Tuning a nanobody against a DUF3892 protein

The target was a small DUF3892 domain-containing protein from Micrococcales. The site on it consisted mostly of loops, with a short stretch of strand and a little of a helix.

Target sequence: MWERRITHVRRDRQGVTTHVGMPGVWNETVPEAIKDIENRQKNYYVEWPERRTEVRVVNAFPKYLRTDRDNTPRNNLDDLPTF

Starting nanobody: QVQLVESGGGSVQAGGSLRLSCAASGNTDSIVLYGWFRQAPGKEREGVAALFTGSRATYYADSVKGRFTVSLDNAKNTVYLQMNSLKPEDTALYYCAAVDKGYLSSGDWEEDYGYWGQGTQVTVSA

Structure prediction before any mutation:
């Protein structure tokens, strides 16, 4: 199982995350990342100054990605810079 | 606030087609996601099709892929569900739903849709 560090996201004009990646190295669409997580092909994570957090799939309709830096309901993928 | 009103439901024989409409009114500029859901008697409500307003990306439940198409007419603020090759198991009350921009951005992963219509019945006879 491959591990991939997410440092940046791409969002559409409404603020919905459409891509995850590391500029100049790799990027994937959110559906591609979800497929890889659910097929157990890759793990994704974010590195914060204090710790790293897993990126996981939420089984909603449609499915989406999230990561949790703290104990709030906030999706901390929304704290990442865009590319 | 946003109001959603579904229409276009009815009865059809298996193999037939219907087009559902969902007219959105109010402050629709903040909507980031429209969804179609359905609920058959004795079953849990399930997602059928969804459309992100920003990217126009669409998503479908496996049971309807290739048969149903979701679309959005921005000029009319109306979301459509084209249902082709209908089967008796598609019989259900169909709901239109929408997600506000702030709600999705907050990452509320359990309750994504804050606006719902009253539903329109679709009945498919063998």
């Amino acid at each position: 199982m491959w591990e991939r560090r997410i440092t940046h996201v791409r969002r559409d004009r409404q603020g919905v995350t459409t891509h995850v990646g590391m500029p100049g190295v790799w990027n994937e669409t959110v559906p591609e990342a979800i497929k890889d997580i659910e097929n157990r092909q890759k793990n994704y994570y974010v590195e914060w100054p204090e710790r790293r957090t897993e990126v996981r799939v939420v089984n909603a309709f449609p499915k989406y990605l999230r990561t949790d830096r703290d104990n709030t309901p906030r999706n901390n993928l929304d704290d990442l810079p865009t590319f | 606030q946003v109001q959603l009103v579904e229409s276009g439901g009815g009865s059809v024989q298996a193999g037939g087609s219907l087009r559902l409409s969902c007219a959105a009114s109010g402050n629709t500029d903040s909507i980031v996601l429209y969804g179609w859901f359905r609920q058959a008697p004795g079953k849990e409500r399930e997602g059928v099709a969804a459309l992100f307003t920003g990217s126009r990306a669409t998503y479908y439940a496996d049971s309807v892929k290739g048969r149903f198409t979701v679309s959005l007419d921005n000029a009319k603020n109306t979301v459509y569900l084209q249902m082709n090759s209908l089967k008796p198991e598609d019989t259900a009350l169909y709901y239109c739903a929408a997600v506000d921009k702030g709600y999705l951005s907050s990452g509320d992963w359990e309750e994504d849709y804050g606006y719902w219509g009253q539903g329109t019945q679709v009945t498919v006879s063998a």

Every structure and binding effect described here was predicted by computer, and none was measured. Residues are numbered sequentially along each chain, with no antibody numbering scheme.

One target loop ran from D12 to V16 and another from N59 to P62, with strand residues Y64 to R66, loop residues P73 and N75, and helical D78 completing the site. The nanobody's V32, in CDR1, rested against target Q14 and V16, while its F52, in CDR2, spanned V16 and P62. Its CDR3 reached both loops and target Y64. Each step below modified the incumbent, the best design up to that point, and all substitutions were in the binder.

Step 1 made the CDR3 substitution D112L, and predicted binding stayed about the same. The aspartate had no steady contact with the target, and the leucine only grazed target Y64. This position was probably too peripheral for a hydrophobic side chain to bury much surface. The starting design remained the incumbent.

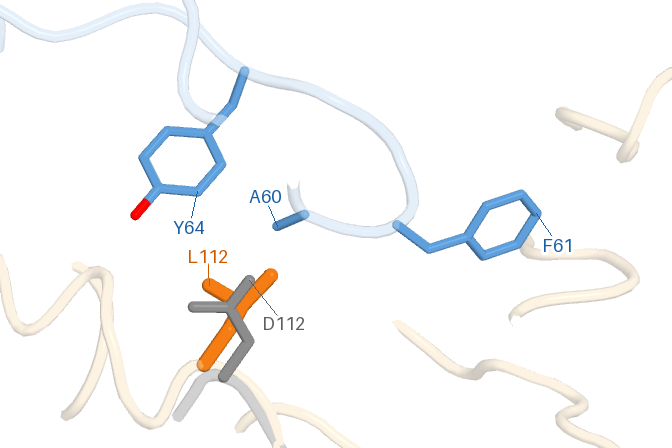
D112L is shown with target A60, F61 and Y64, with the old side chain gray, the new one orange and target residues blue. In every panel, a dashed line is a polar contact in that particular model; the discussion ignores those that don't recur across predictions.

Step 2 tried I31E in CDR1, and predicted binding was far weaker. The isoleucine had hydrogen-bonded to target Q14 through its backbone, whereas the glutamate merely lay against Q14. Binder V32 also lost its packing against target Q14 and V16, and binder S55 its backbone bond to D12. Replacing a branched hydrocarbon with a charge may have shifted CDR1, which would explain how a side-chain change could cost backbone bonds.

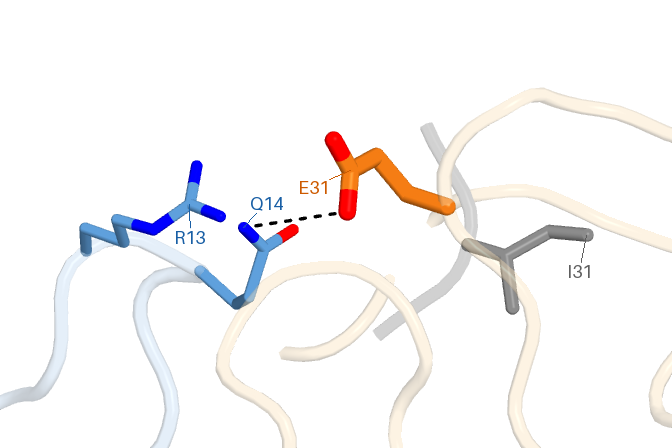
I31E is shown with target R13 and Q14.

In step 3, L33Y, also in CDR1, was predicted to bind far worse. Both side chains packed against target P62, but binder I31 lost its bond to target Q14 and binder L104 its packing against V16. The larger ring plausibly kept its own contact by displacing its neighbours.

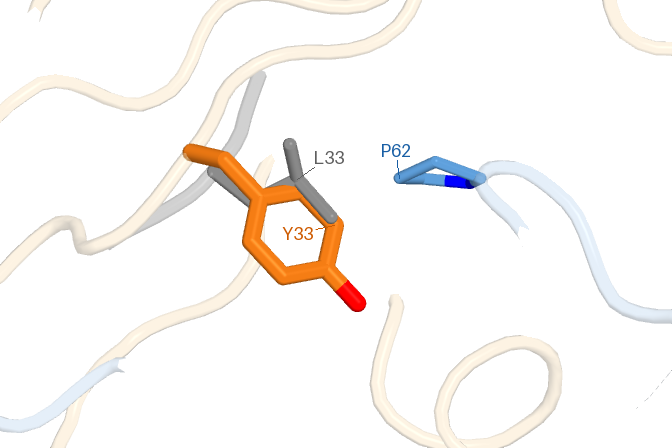
L33Y is shown with target P62.

Step 4 introduced S105Y in CDR3 and left the modelled interface about as good as before. Serine had brushed target D78, and tyrosine brushed both R74 and D78. The added ring apparently found no surface to settle on.

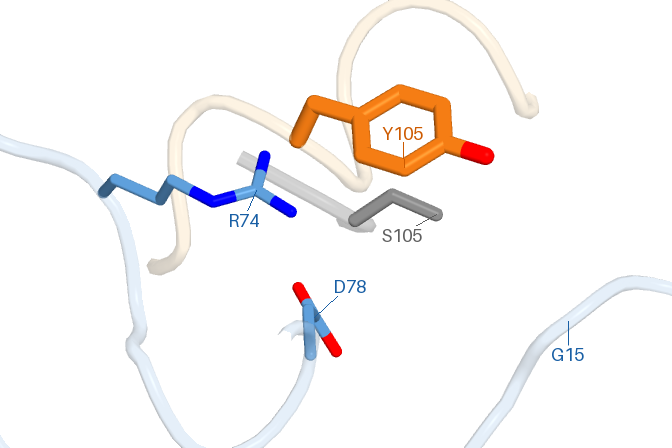
S105Y is shown with target G15, R74 and D78.

Step 5 tried S105E at the same position, and the design was predicted to bind better. A faint contact with target D78 gave way to an equally faint one with R74. Attraction between glutamate and arginine could have helped, although such light contacts do not settle the cause. The S105E design became the incumbent.

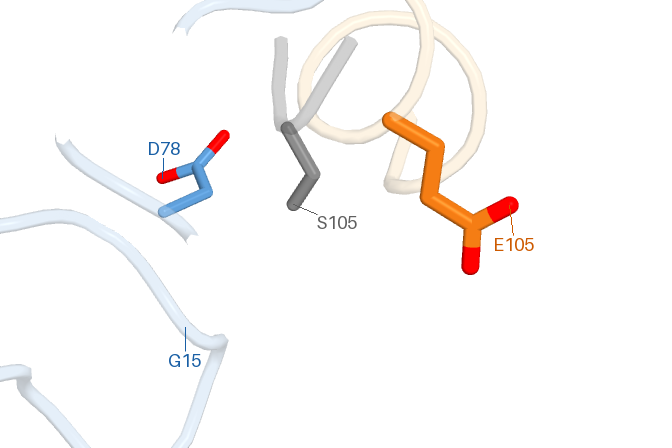
S105E is shown with target G15 and D78.

Step 6 combined H-bonding and packing changes in CDR2 and CDR3, Y59H+L104Y+W109T+G114Q, and the modelled interface improved. Binder Y59 had packed against target P31 and P62, while histidine lay against F61 and P62. At position 104, a leucine that only skimmed the target became a tyrosine resting on V16. Binder W109 had hydrogen-bonded to the backbone of target P62 and packed against P62 and Y64, but the small threonine just grazed A60. Position 114 had no steady contact before or after.

Elsewhere, binder K101 gained packing against target G15 and a salt bridge with D78, and binder E105 came to rest on target Y64 as binder D108 left it. Removing the bulky tryptophan may have let CDR3 reseat itself, but no single substitution can be credited. All four were carried forward alongside S105E.

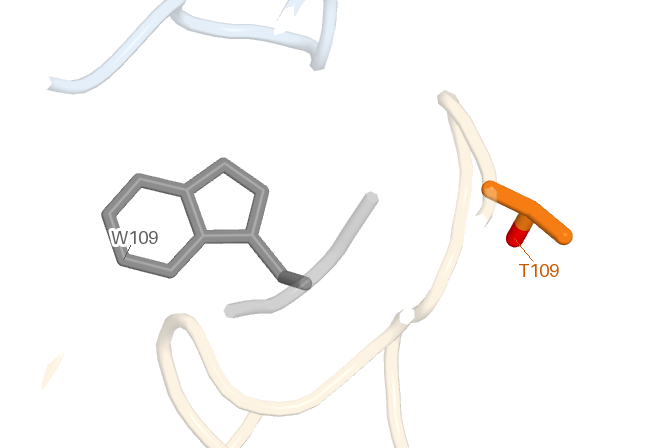
W109T is shown with the old binder laid onto the new pose.

With S30Q+G54S+Y104F+Y113F in step 7, predicted binding became far weaker. The variant could not be placed reliably on the target, so its contacts were unknown. In the incumbent, S30 and G54 lay lightly against the target's Q14 loop, Y104 packed against V16, and Y113 hydrogen-bonded to the backbone of F61. Losing the two tyrosine hydroxyls or crowding the loop could each have contributed.

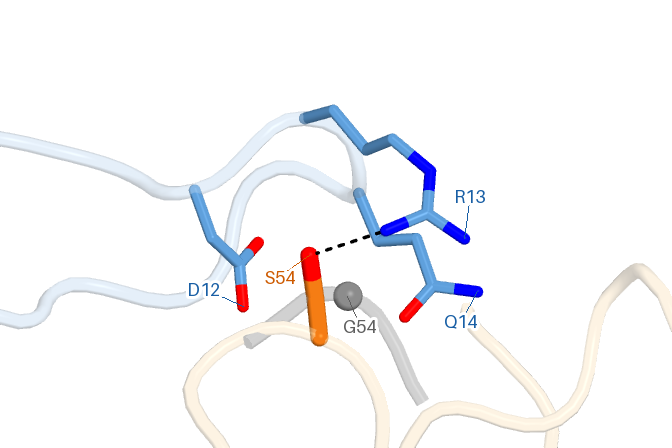
G54S is shown with target D12, R13 and Q14.

Step 8, V32Y+G54R+Y104V+E110H, was predicted to bind far worse, and no dependable bound arrangement emerged. It put large side chains at positions 32 and 54, both beside target Q14, and shrank the residue at 104 that had covered V16. It also replaced binder E110, which had hydrogen-bonded to target N59 and paired backbone to backbone with F61. Both target loops may therefore have lost their fit at once.

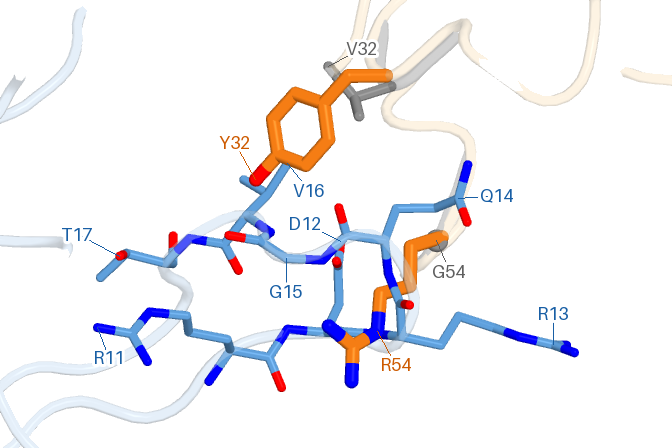
V32Y and G54R are overlaid on the earlier pose, with target R11 through T17.

Step 9 made the single CDR2 substitution F52W, and the modelled interface deteriorated. Tryptophan packed against target V16 and P62 as phenylalanine had. However, binder K101 lost its contacts with target G15 and D78, and binder E105 its packing against Y64. A larger ring between the two target loops may have nudged CDR3 out of position.

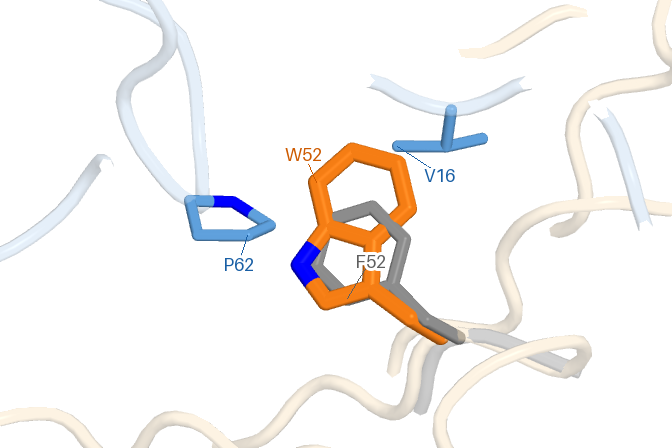
F52W is shown with target V16 and P62.

In step 10, the reversion E105S made little difference to predicted binding. Like glutamate, serine packed against target Y64, hydrogen-bonded to N75 and made a backbone bond to R66. It also packed against N75 and removed a negative charge close to target D78, while binder K101 lost its G15 contact and D78 salt bridge. These effects may have cancelled. Glutamate's earlier advantage was not evident in this background, but the incumbent kept it.

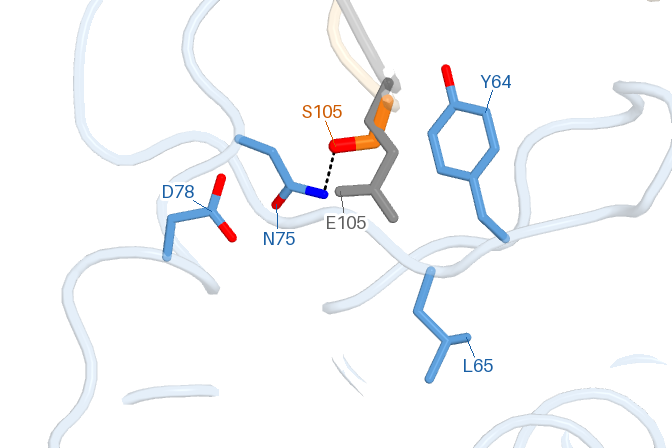
E105S is shown with target Y64, L65, N75 and D78.

Step 11 brought D29N+I31Q+Y104F+E105G, and predicted binding was much weaker, with no trustworthy placement on the target. Binder D29 and I31 had both held target Q14 through backbone bonds, while Y104 and E105 had engaged V16 and the strand region. A polar residue at 31 may have disturbed CDR1, as suspected in step 2, and glycine may have loosened CDR3. Their separate shares are unknown.

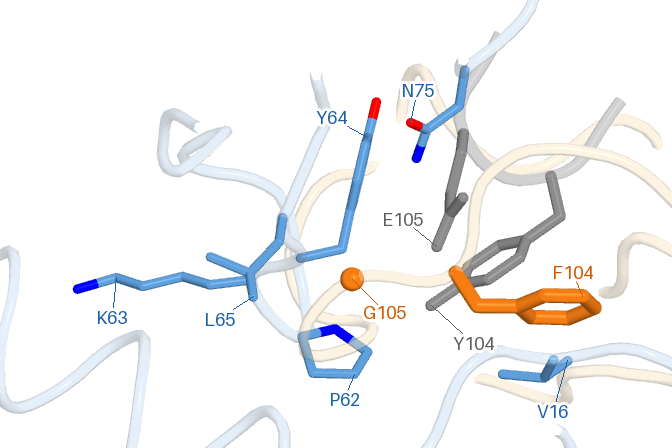
E105G and Y104F are overlaid on the earlier pose, with target residues including V16, Y64 and N75.

Under V32I+S106R+E110R+Y113L in step 12, the modelled interface deteriorated sharply. Isoleucine kept valine's packing against target Q14 and V16, and position 106 stayed marginal. Arginine at 110, however, lost the bonds to target N59 and F61 and only brushed A60, while leucine at 113 lost the bond to the F61 backbone. Binder D29 and I31 also let go of target Q14, and Y104 of V16. The loss of hydrogen bonds at both loops is a likely explanation.

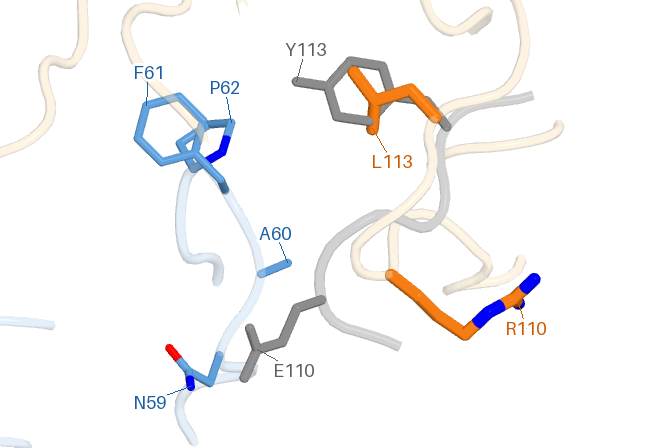
E110R and Y113L are shown with target N59, A60, F61 and P62.

Step 13, F52Y+A57S+H59Y+G102A, was predicted to bind worse. Tyrosine at 52 still spanned target V16 and P62, and tyrosine at 59 kept P62 but traded F61 for P31. Positions 57 and 102 had no steady target contact in either form. Binder K101 and E105 lost the same contacts as with F52W, which suggests, without isolating it, a cost to enlarging residue 52.

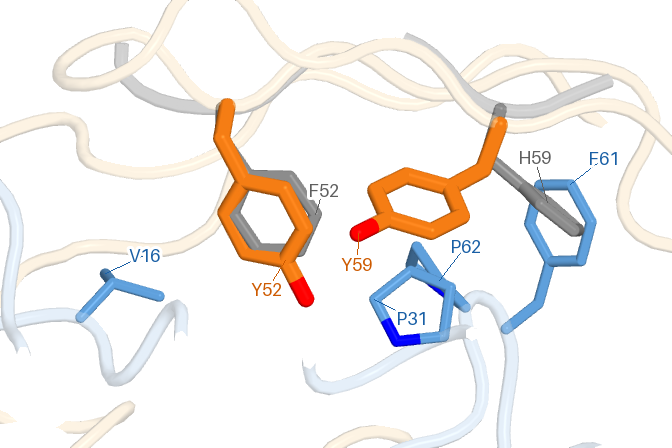
H59Y and F52Y are shown with target V16, P31, F61 and P62.

Step 14 tested K101N alone in CDR3, and predicted binding was far weaker. Lysine had packed against target G15 and formed the salt bridge with D78, whereas the asparagine variant had no reliable bound structure. A short, neutral side chain offers neither lysine's reach nor its charge. Since step 10 lost those same contacts at little cost, lysine probably contributed something more, perhaps to loop shape or longer-range attraction.

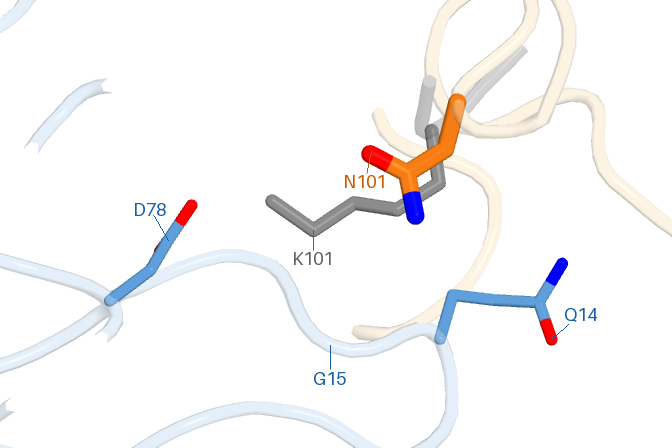
K101N is overlaid on the earlier pose, with target Q14, G15 and D78.

In step 15, V32P+F52D+T53P+S106K was predicted to bind much worse, and its position on the target was left uncertain. Binder V32 and F52 had supplied hydrophobic packing around target V16, while T53 and S106 had made only glancing contacts. Aspartate is a poor match for the nonpolar surface of V16 and P62, and the two prolines could have distorted CDR1 and CDR2.

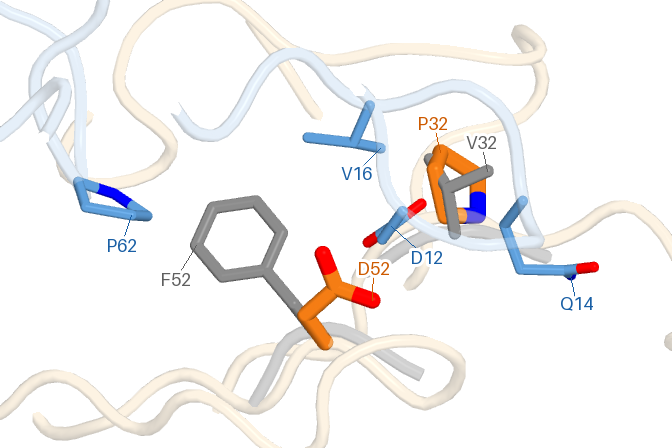
F52D and V32P are overlaid on the earlier pose, with target D12, Q14, V16 and P62.

Step 16 applied F52Y+R56G+A57S+H59Y, all in CDR2, and predicted binding was weaker. Positions 56 and 57 made no steady target contact before or after. As in step 13, Y52 kept its packing, Y59 moved from target F61 to P31, and CDR3 lost the G15 packing, the D78 salt bridge and E105's packing against Y64. The repeated pattern points to the shared substitutions without distinguishing among them.

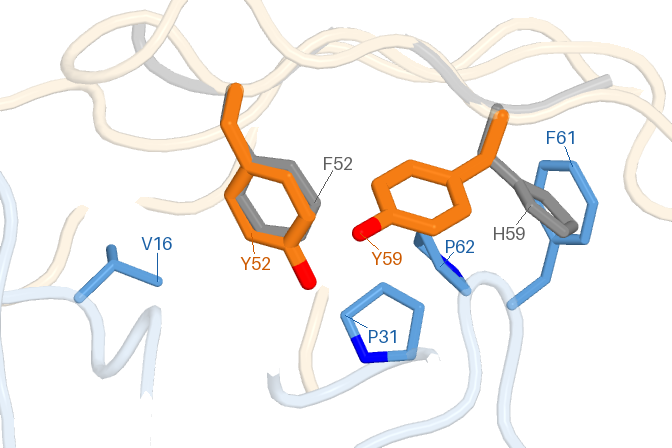
H59Y and F52Y appear beside target V16, P31, F61 and P62.

Step 17, F52I+G54W+K101Y+E105L, was predicted to bind far worse and yielded no credible complex. It removed the aromatic ring between target V16 and P62, put tryptophan where glycine had skirted D12 to Q14, and replaced the polar partners of D78 and N75. Given step 14, losing binder K101 might have been enough, though any of the four could have contributed.

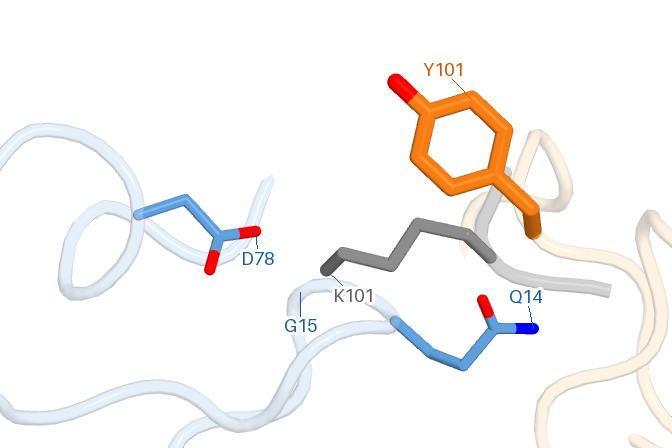
K101Y is overlaid on the earlier pose, with target Q14, G15 and D78.

The best design overall was the incumbent from step 6, carrying Y59H+L104Y+S105E+W109T+G114Q. It was predicted to bind far better than the starting nanobody, and its interface was modelled with confidence.

Final sequence: QVQLVESGGGSVQAGGSLRLSCAASGNTDSIVLYGWFRQAPGKEREGVAALFTGSRATHYADSVKGRFTVSLDNAKNTVYLQMNSLKPEDTALYYCAAVDKGYYESGDTEEDYQYWGQGTQVTVSA

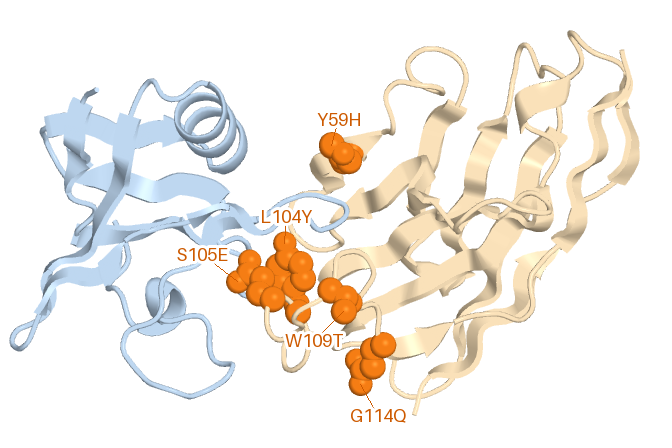
The final complex is shown with the target pale blue, the binder pale orange and side chains that differ from the start as orange spheres.

Against this target, the predictions favor a binder that covers V16, F61 and P62 with closely fitted, largely nonpolar side chains. Binder V32, L33, F37, A50, F52, H59 and Y104 provided that cover, with leucine preferred to tyrosine at 33 and phenylalanine to tryptophan at 52. Around it they favor hydrogen bonds, from the backbones of binder D29, I31 and S55 to target Q14 and D12, and from binder E110 and Y113 to the target's N59 to F61 stretch. They also favor lysine at 101, facing target D78, while either glutamate or serine at 105 could serve target Y64, R66 and N75.

The predictions argue against a negative charge at binder position 31, extra bulk at 33 or 52, and shortening K101 to a neutral residue. Replacing E110 or Y113 also looked risky, although those were changed only in combinations. Even a substitution that kept its own contacts could weaken predicted binding, apparently by unsettling the loops beside it.